# Substitutions in a minibinder against ClpS

ClpS is an adapter protein of the ATP-dependent Clp protease, here from Planctomycetia. Its binding site combined helices and loops, where a 63-residue, three-helix minibinder met both nonpolar and charged side chains.

Target sequence: MAASDSAVAEPIVRPIAKKPAPKRPPRYNVILWDDPIHTYDYVIEMMQRLFHHSAIEALKIAEEVDMKGRAVCYTTSKEVAELKRDQIQAYGSDPHSSSPNGSMSASIEPTTA

Starting binder: SLRERFREALLAYFRERYETLLGDPDYPASFPSRWSPSYDFADRLMERMTDEEMEEYIREKRQ

Modelled complex:
Amino acid sequence: MAASDSAVAEPIVRPIAKKPAPKRPPRYNVILWDDPIHTYDYVIEMMQRLFHHSAIEALKIAEEVDMKGRAVCYTTSKEVAELKRDQIQAYGSDPHSSSPNGSMSASIEPTTA
Amino acid sequence: SLRERFREALLAYFRERYETLLGDPDYPASFPSRWSPSYDFADRLMERMTDEEMEEYIREKRQ
């Protein structure tokens, strides 16, 4: 009841956090960002484990990250995209790399389509 | 054989990539370790791939 937008001794300002109801649900891209340390082995394993990509799909993502500095690795609802971003950022170090390292970087963004 | 053809396509890609990166002043000189165009990497990758996936990769690289 009181959860409605009617709360308010407020001015005419809409709550910024309130999301309008779209005609269709918004979709979000999960972005994997390149770095100088993580190997192809690491990226391929992570893509298969977190997203269940086939080996060839995972290889193509790794190639795109290498060539373009970033790749869209998954497209989904906002909440799932946030979870997947967090899973990438918690995945851990690359045993194939000789350098000390942690996880890769990821972000999400709304789709343009 | 299919494995030999896939390995050749994969290593050709990495060889070209390595040459491009060596010419790029923004690419760190310490970066070659992530880039492993070796039989070891190719063999590990093929253990995860189906014959159909290897064929697809070969077809795409012939373009």

All structures and binding effects here were computed, and only experiments could confirm them. Each candidate was made from the best design so far and compared with it. Residues belong to the binder unless marked as the target's.

## 1. Positions 31, 34, 41 and 56

Together, F31->M, R34->K, F41->N and E56->M were predicted to weaken binding. In helix 2, F41 had rested against target Y40, D41 and I44, whereas the small, polar asparagine reached only target D41. M56 lost the salt bridge to target K60, although K34 kept the one to target D34. Either loss may have mattered, and the starting design stayed.

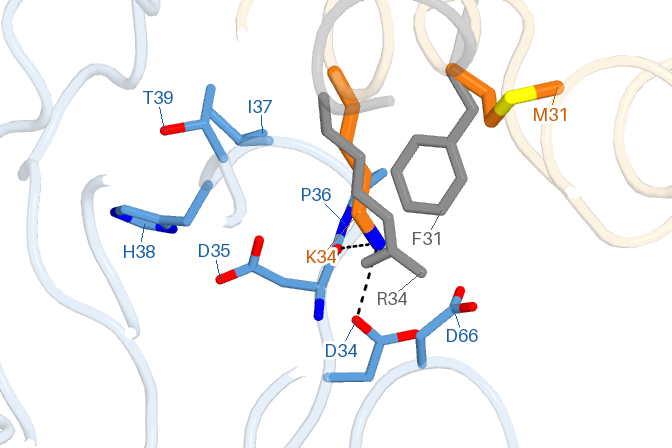
R34->K and F31->M are shown with target D34, D35 and P36, with old side chains gray, new ones orange and target residues blue. The close-ups each come from a single predicted structure, whose polar contacts are dashed; a bond that most other predictions lack is treated as absent in the text.

## 2. Positions 13, 17, 21 and 34

With Y13->R, R17->V, L21->Q and R34->K, the model found binding far less likely. In helix 1, R17 had held target D66 through a salt bridge and a backbone hydrogen bond, neither of which a valine side chain can supply. Position 13 also lost contact with target E63. The candidate was dropped.

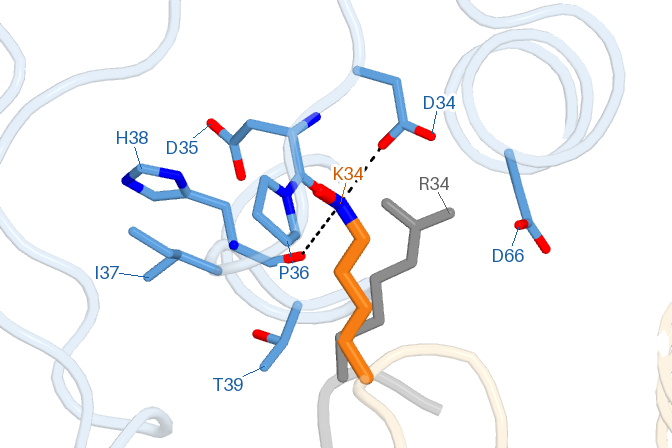
R34->K is shown with target D34, D35, P36 and H38.

## 3. Positions 13, 29, 31 and 35

Combining Y13->F, A29->M, F31->V and W35->Y was predicted to strengthen binding. F13 still lay against target E63 and M67, while positions 29 and 31 remained without steady contacts. Y35 added a hydrogen bond to target D66, a plausible but unisolated source of the gain. All four substitutions entered the best design so far.

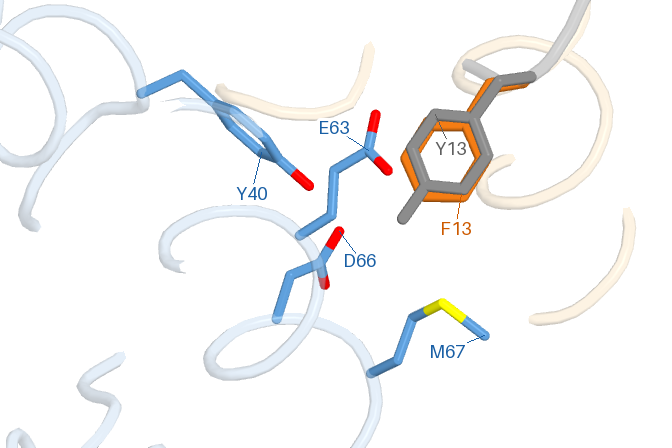
Y13->F is shown with target Y40, E63, D66 and M67.

## 4. Position 37

P37->G was predicted to stabilize the complex and was carried forward. Neither residue made steady target contact, so the contacts did not explain the gain. Removing proline's rigid ring may have let helix 2 settle differently.

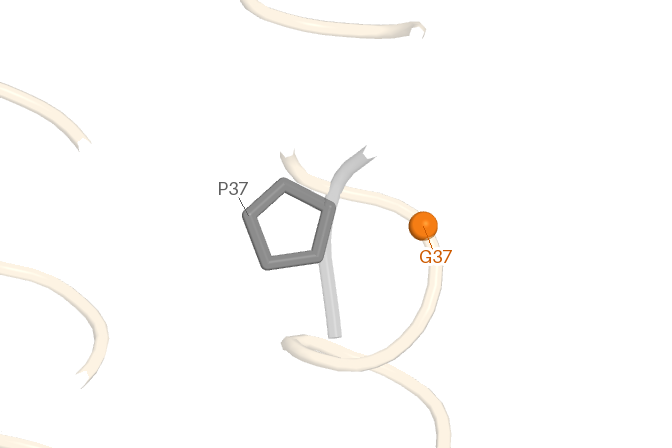
P37->G is shown, with no target residue close enough to draw.

## 5. Position 32

P32->G left predicted binding about the same. This helix 2 position had no lasting contact with the target before or after, and the proline was retained.

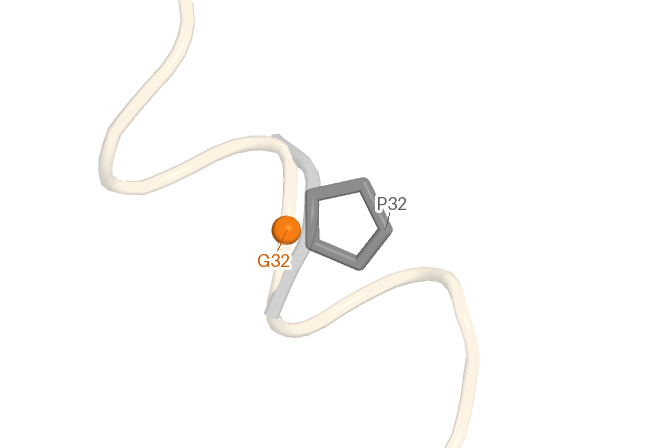
P32->G appears without target residues, none being near enough.

## 6. Positions 17, 49, 53 and 56

The candidate carrying R17->M, M49->I, E53->L and E56->F was much less likely to bind, by the model, and was discarded. It could not be placed reliably, so its new contacts were unknown. The substitutions removed side chains that had paired with target D66 and K60, along with the hydrogen bonds from E53, in helix 3, to target S54 and the backbone of target A55 and I56.

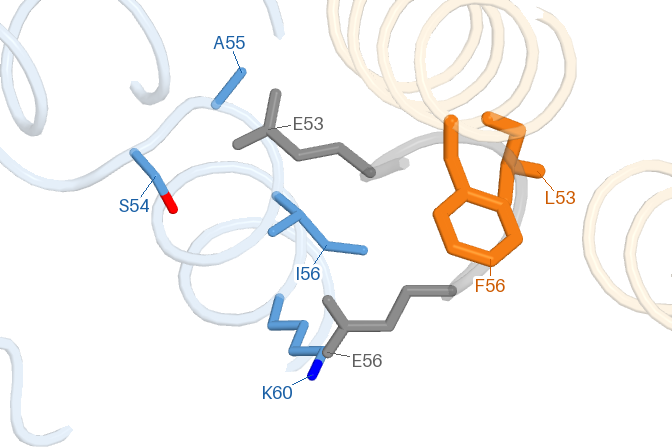
E53->L and E56->F are laid onto the earlier pose beside target S54, A55, I56 and K60.

## 7. Positions 35, 44, 53 and 60

Y35->W, R44->N, E53->G and E60->I lowered the predicted binding strength and were not kept. Each removed a polar link: the hydrogen bonds at positions 35 and 53, and the salt bridges from R44 to target D41 and from E60 to target K60. I60 still touched that lysine but could not complement its charge.

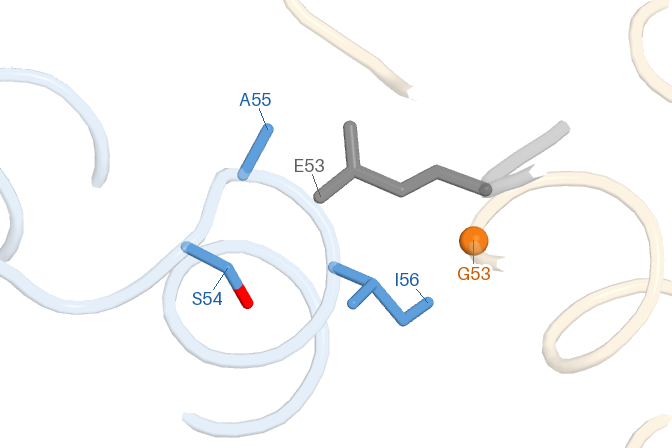
E53->G is shown with target S54, A55 and I56.

## 8. Positions 14, 30, 38 and 44

F14->L, S30->R, S38->F and R44->F were predicted to destabilize the complex greatly. L14 lost the contact with target Y40, and F44 traded a salt bridge for packing against target D41, I44 and E45. The binder shifted, with R34 leaving target D34, D35 and D66 for target D41. That new pairing apparently did not compensate, and the candidate was set aside.

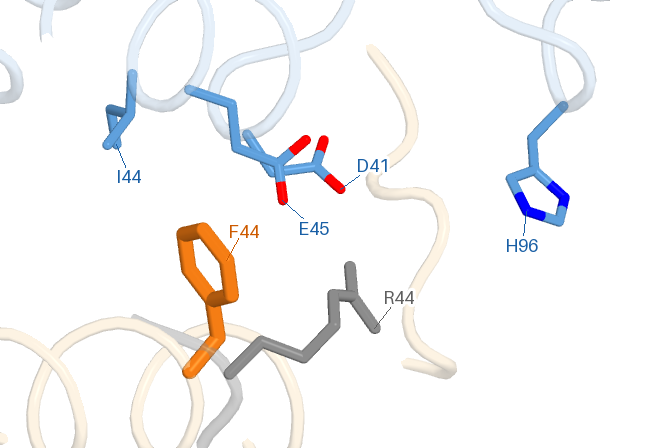
R44->F is shown with target D41, I44, E45 and H96.

## 9. Positions 13, 17, 35 and 60

Predicted binding fell sharply with F13->Q, R17->T, Y35->R and E60->D. R35 formed salt bridges to target D34 and D66, Q13 hydrogen-bonded to target E63, and D60 still paired with target K60. However, T17 lost hold of the target, position 13 left target M67, and the unchanged E53 lost its hydrogen bonds. Those losses seemed to outweigh the additions, and nothing was carried forward.

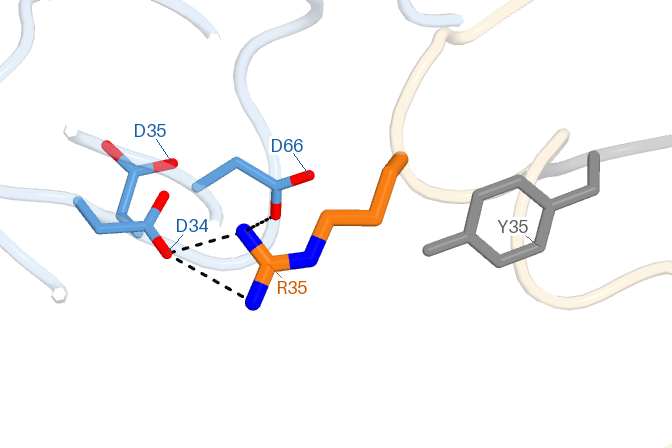
Y35->R is shown with target D34, D35 and D66, the old binder laid onto the new pose.

## 10. Position 47

E47->D made no appreciable difference to predicted binding and was not adopted. The shorter acid, like the original, had no steady target partner. A contact appeared between F6 and target L59, without evident benefit.

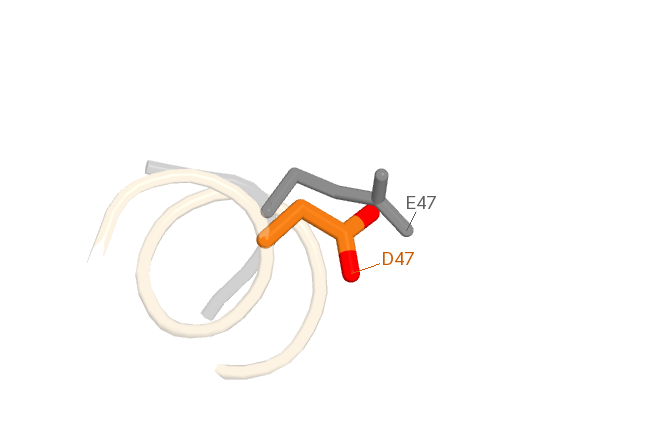
E47->D is shown, with the target too distant to draw.

## 11. Position 30

After S30->G, the modelled complex was about as stable as before. Neither residue engaged the target consistently, so removing the hydroxyl presumably cost little. Serine stayed.

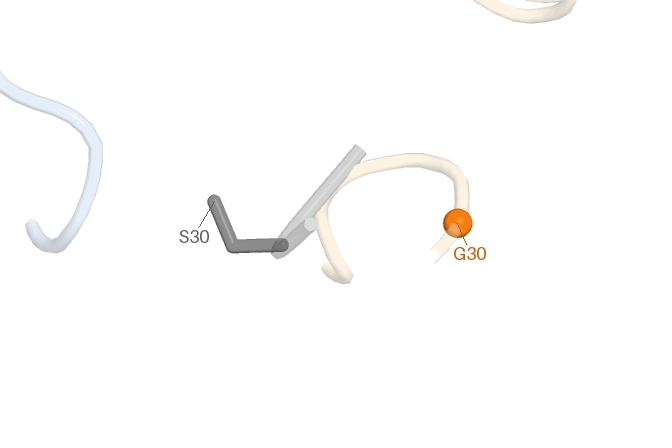
S30->G is shown with the old binder laid onto the new pose and no target residue in range.

## 12. Positions 41, 48, 53 and 56

F41->R, R48->L, E53->M and E56->T were predicted to weaken binding substantially. R41 gained a salt bridge to target D41 but lost the nonpolar contact with target I44. L48 gave up the hydrogen bond to target Q48, M53 touched target I56 without hydrogen bonding, and T56 only grazed target K60. The candidate was passed over.

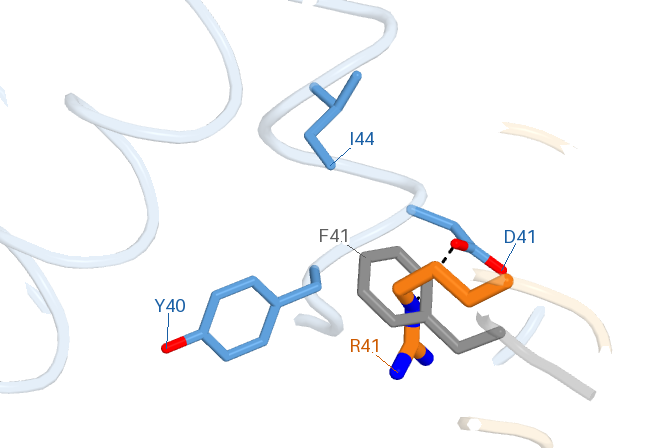
F41->R is shown with target Y40, D41 and I44.

## 13. Positions 17, 35, 53 and 57

The model made binding far less likely with R17->I, Y35->N, E53->F and Y57->V, which were left behind. No dependable binding arrangement emerged. Besides the polar partners of target D66 and S54, the candidate had given up Y57, whose ring covered target I56 and L59 while its hydroxyl bonded to target E63.

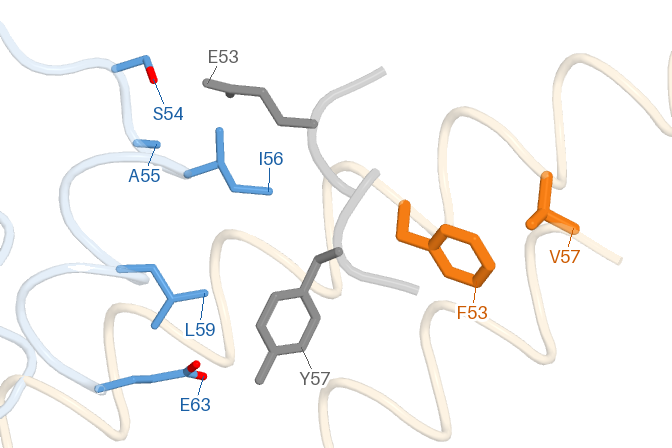
Y57->V and E53->F are laid onto the earlier pose near target S54, A55, I56, L59 and E63.

## 14. Position 17

R17->F alone was predicted to destabilize the complex severely. The ring lay against target D66 and M67 but offered neither a salt bridge nor a hydrogen bond, and E53 also lost its bond to the backbone of target I56. This suggested that position 17 needed arginine's charge and hydrogen-bond donors as well as bulk, in keeping with the earlier valine, methionine, threonine and isoleucine candidates. Arginine was retained.

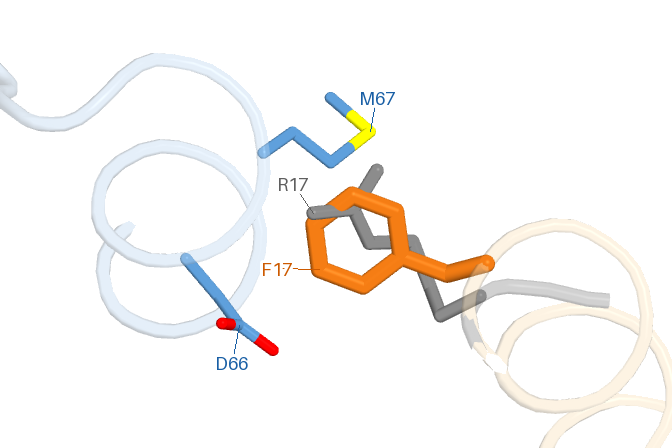
R17->F is shown with target D66 and M67.

## 15. Positions 13, 48, 49 and 57

F13->V, R48->H, M49->Y and Y57->K brought a large drop in predicted binding and were not taken forward. The binder's placement was too uncertain to read contacts from. Losing the rings that flanked target E63 may have contributed, as may changing the partners of target Q48 and I56.

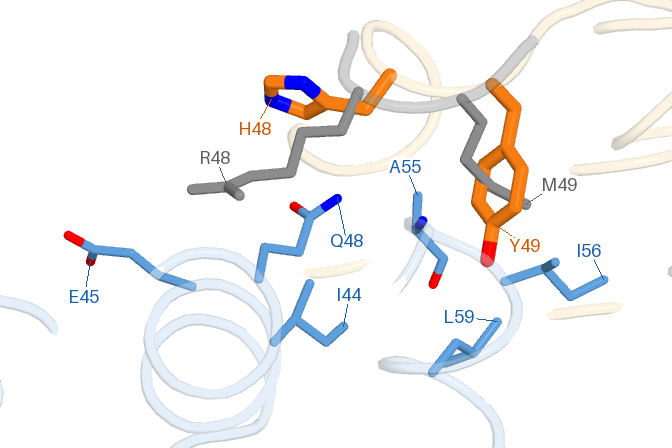
R48->H and M49->Y are laid onto the earlier pose by target I44, Q48, A55 and I56.

## 16. Positions 10, 14, 56 and 61

L10->R, F14->Y, E56->W and K61->P were expected to weaken binding greatly. R10 exchanged nonpolar contact with target L59 for a salt bridge to target E63, while P61 lost its own bridge to that residue. Y14 no longer held target Y40, and W56 only brushed target I56 and K60. Proline may also have disturbed helix 3. None was kept.

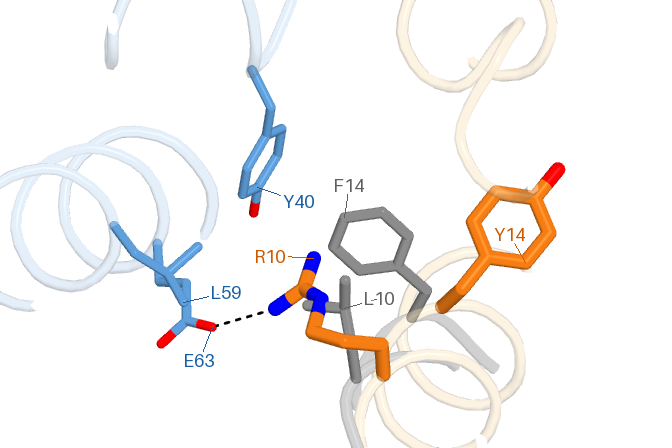
L10->R and F14->Y are shown with target Y40, L59 and E63.

## 17. Position 35

Restoring tryptophan with Y35->W made binding less likely, by the model. The larger ring only skimmed target D66, and the hydrogen bond disappeared. This single substitution supported a role for the tyrosine hydroxyl in candidate 3's gain, and Y35 stayed.

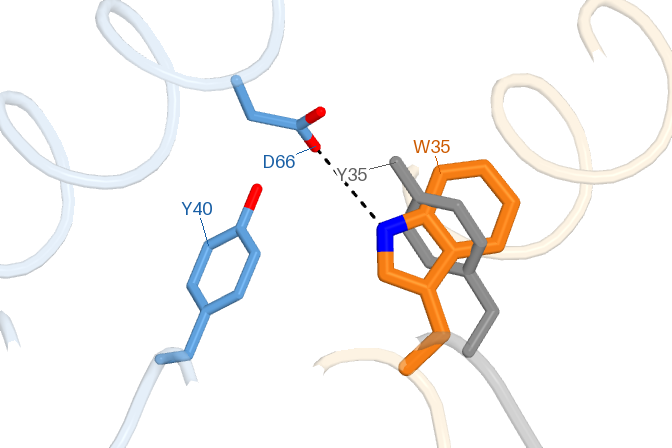
Y35->W is shown with target Y40 and D66.

## What this target wants from a binder

The best design overall was candidate 4, carrying Y13->F, A29->M, F31->V, W35->Y and P37->G. It was predicted to bind far more strongly than the start, with a confidently modelled interface.

Final binder: SLRERFREALLAFFRERYETLLGDPDYPMSVPSRYSGSYDFADRLMERMTDEEMEEYIREKRQ

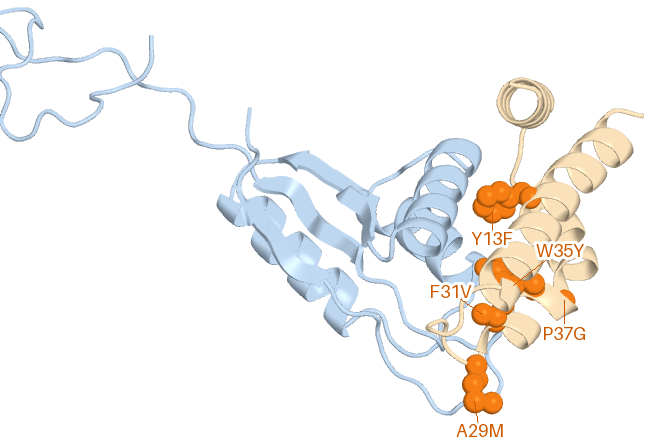
The final complex is shown with the target pale blue, the binder pale orange and side chains that differ from the start as orange spheres.

The predictions most clearly favored arginine at 17 and tyrosine at 35, both bonding to target D66. They also favored glycine over proline at 37, for reasons the contacts did not reveal.

Other preferences were less certain, coming from grouped substitutions or retained contacts. Aromatic rings suited positions 13, 14, 41 and 57, against target M67, Y40, I44 and L59 respectively, with L10, L45 and M49 completing the nonpolar surface. Around it, the predictions favored basic R34, R44 and K61 opposite target D34, D41 and E63, and acidic E56 and E60 opposite target K60. R48 supplied hydrogen bonding to target Q48, and E53 to target S54 and the adjoining backbone.

The predictions argued against replacing these polar partners with nonpolar side chains, or giving up nonpolar contacts for new salt bridges. Small changes at positions 30, 32 and 47 offered little either way.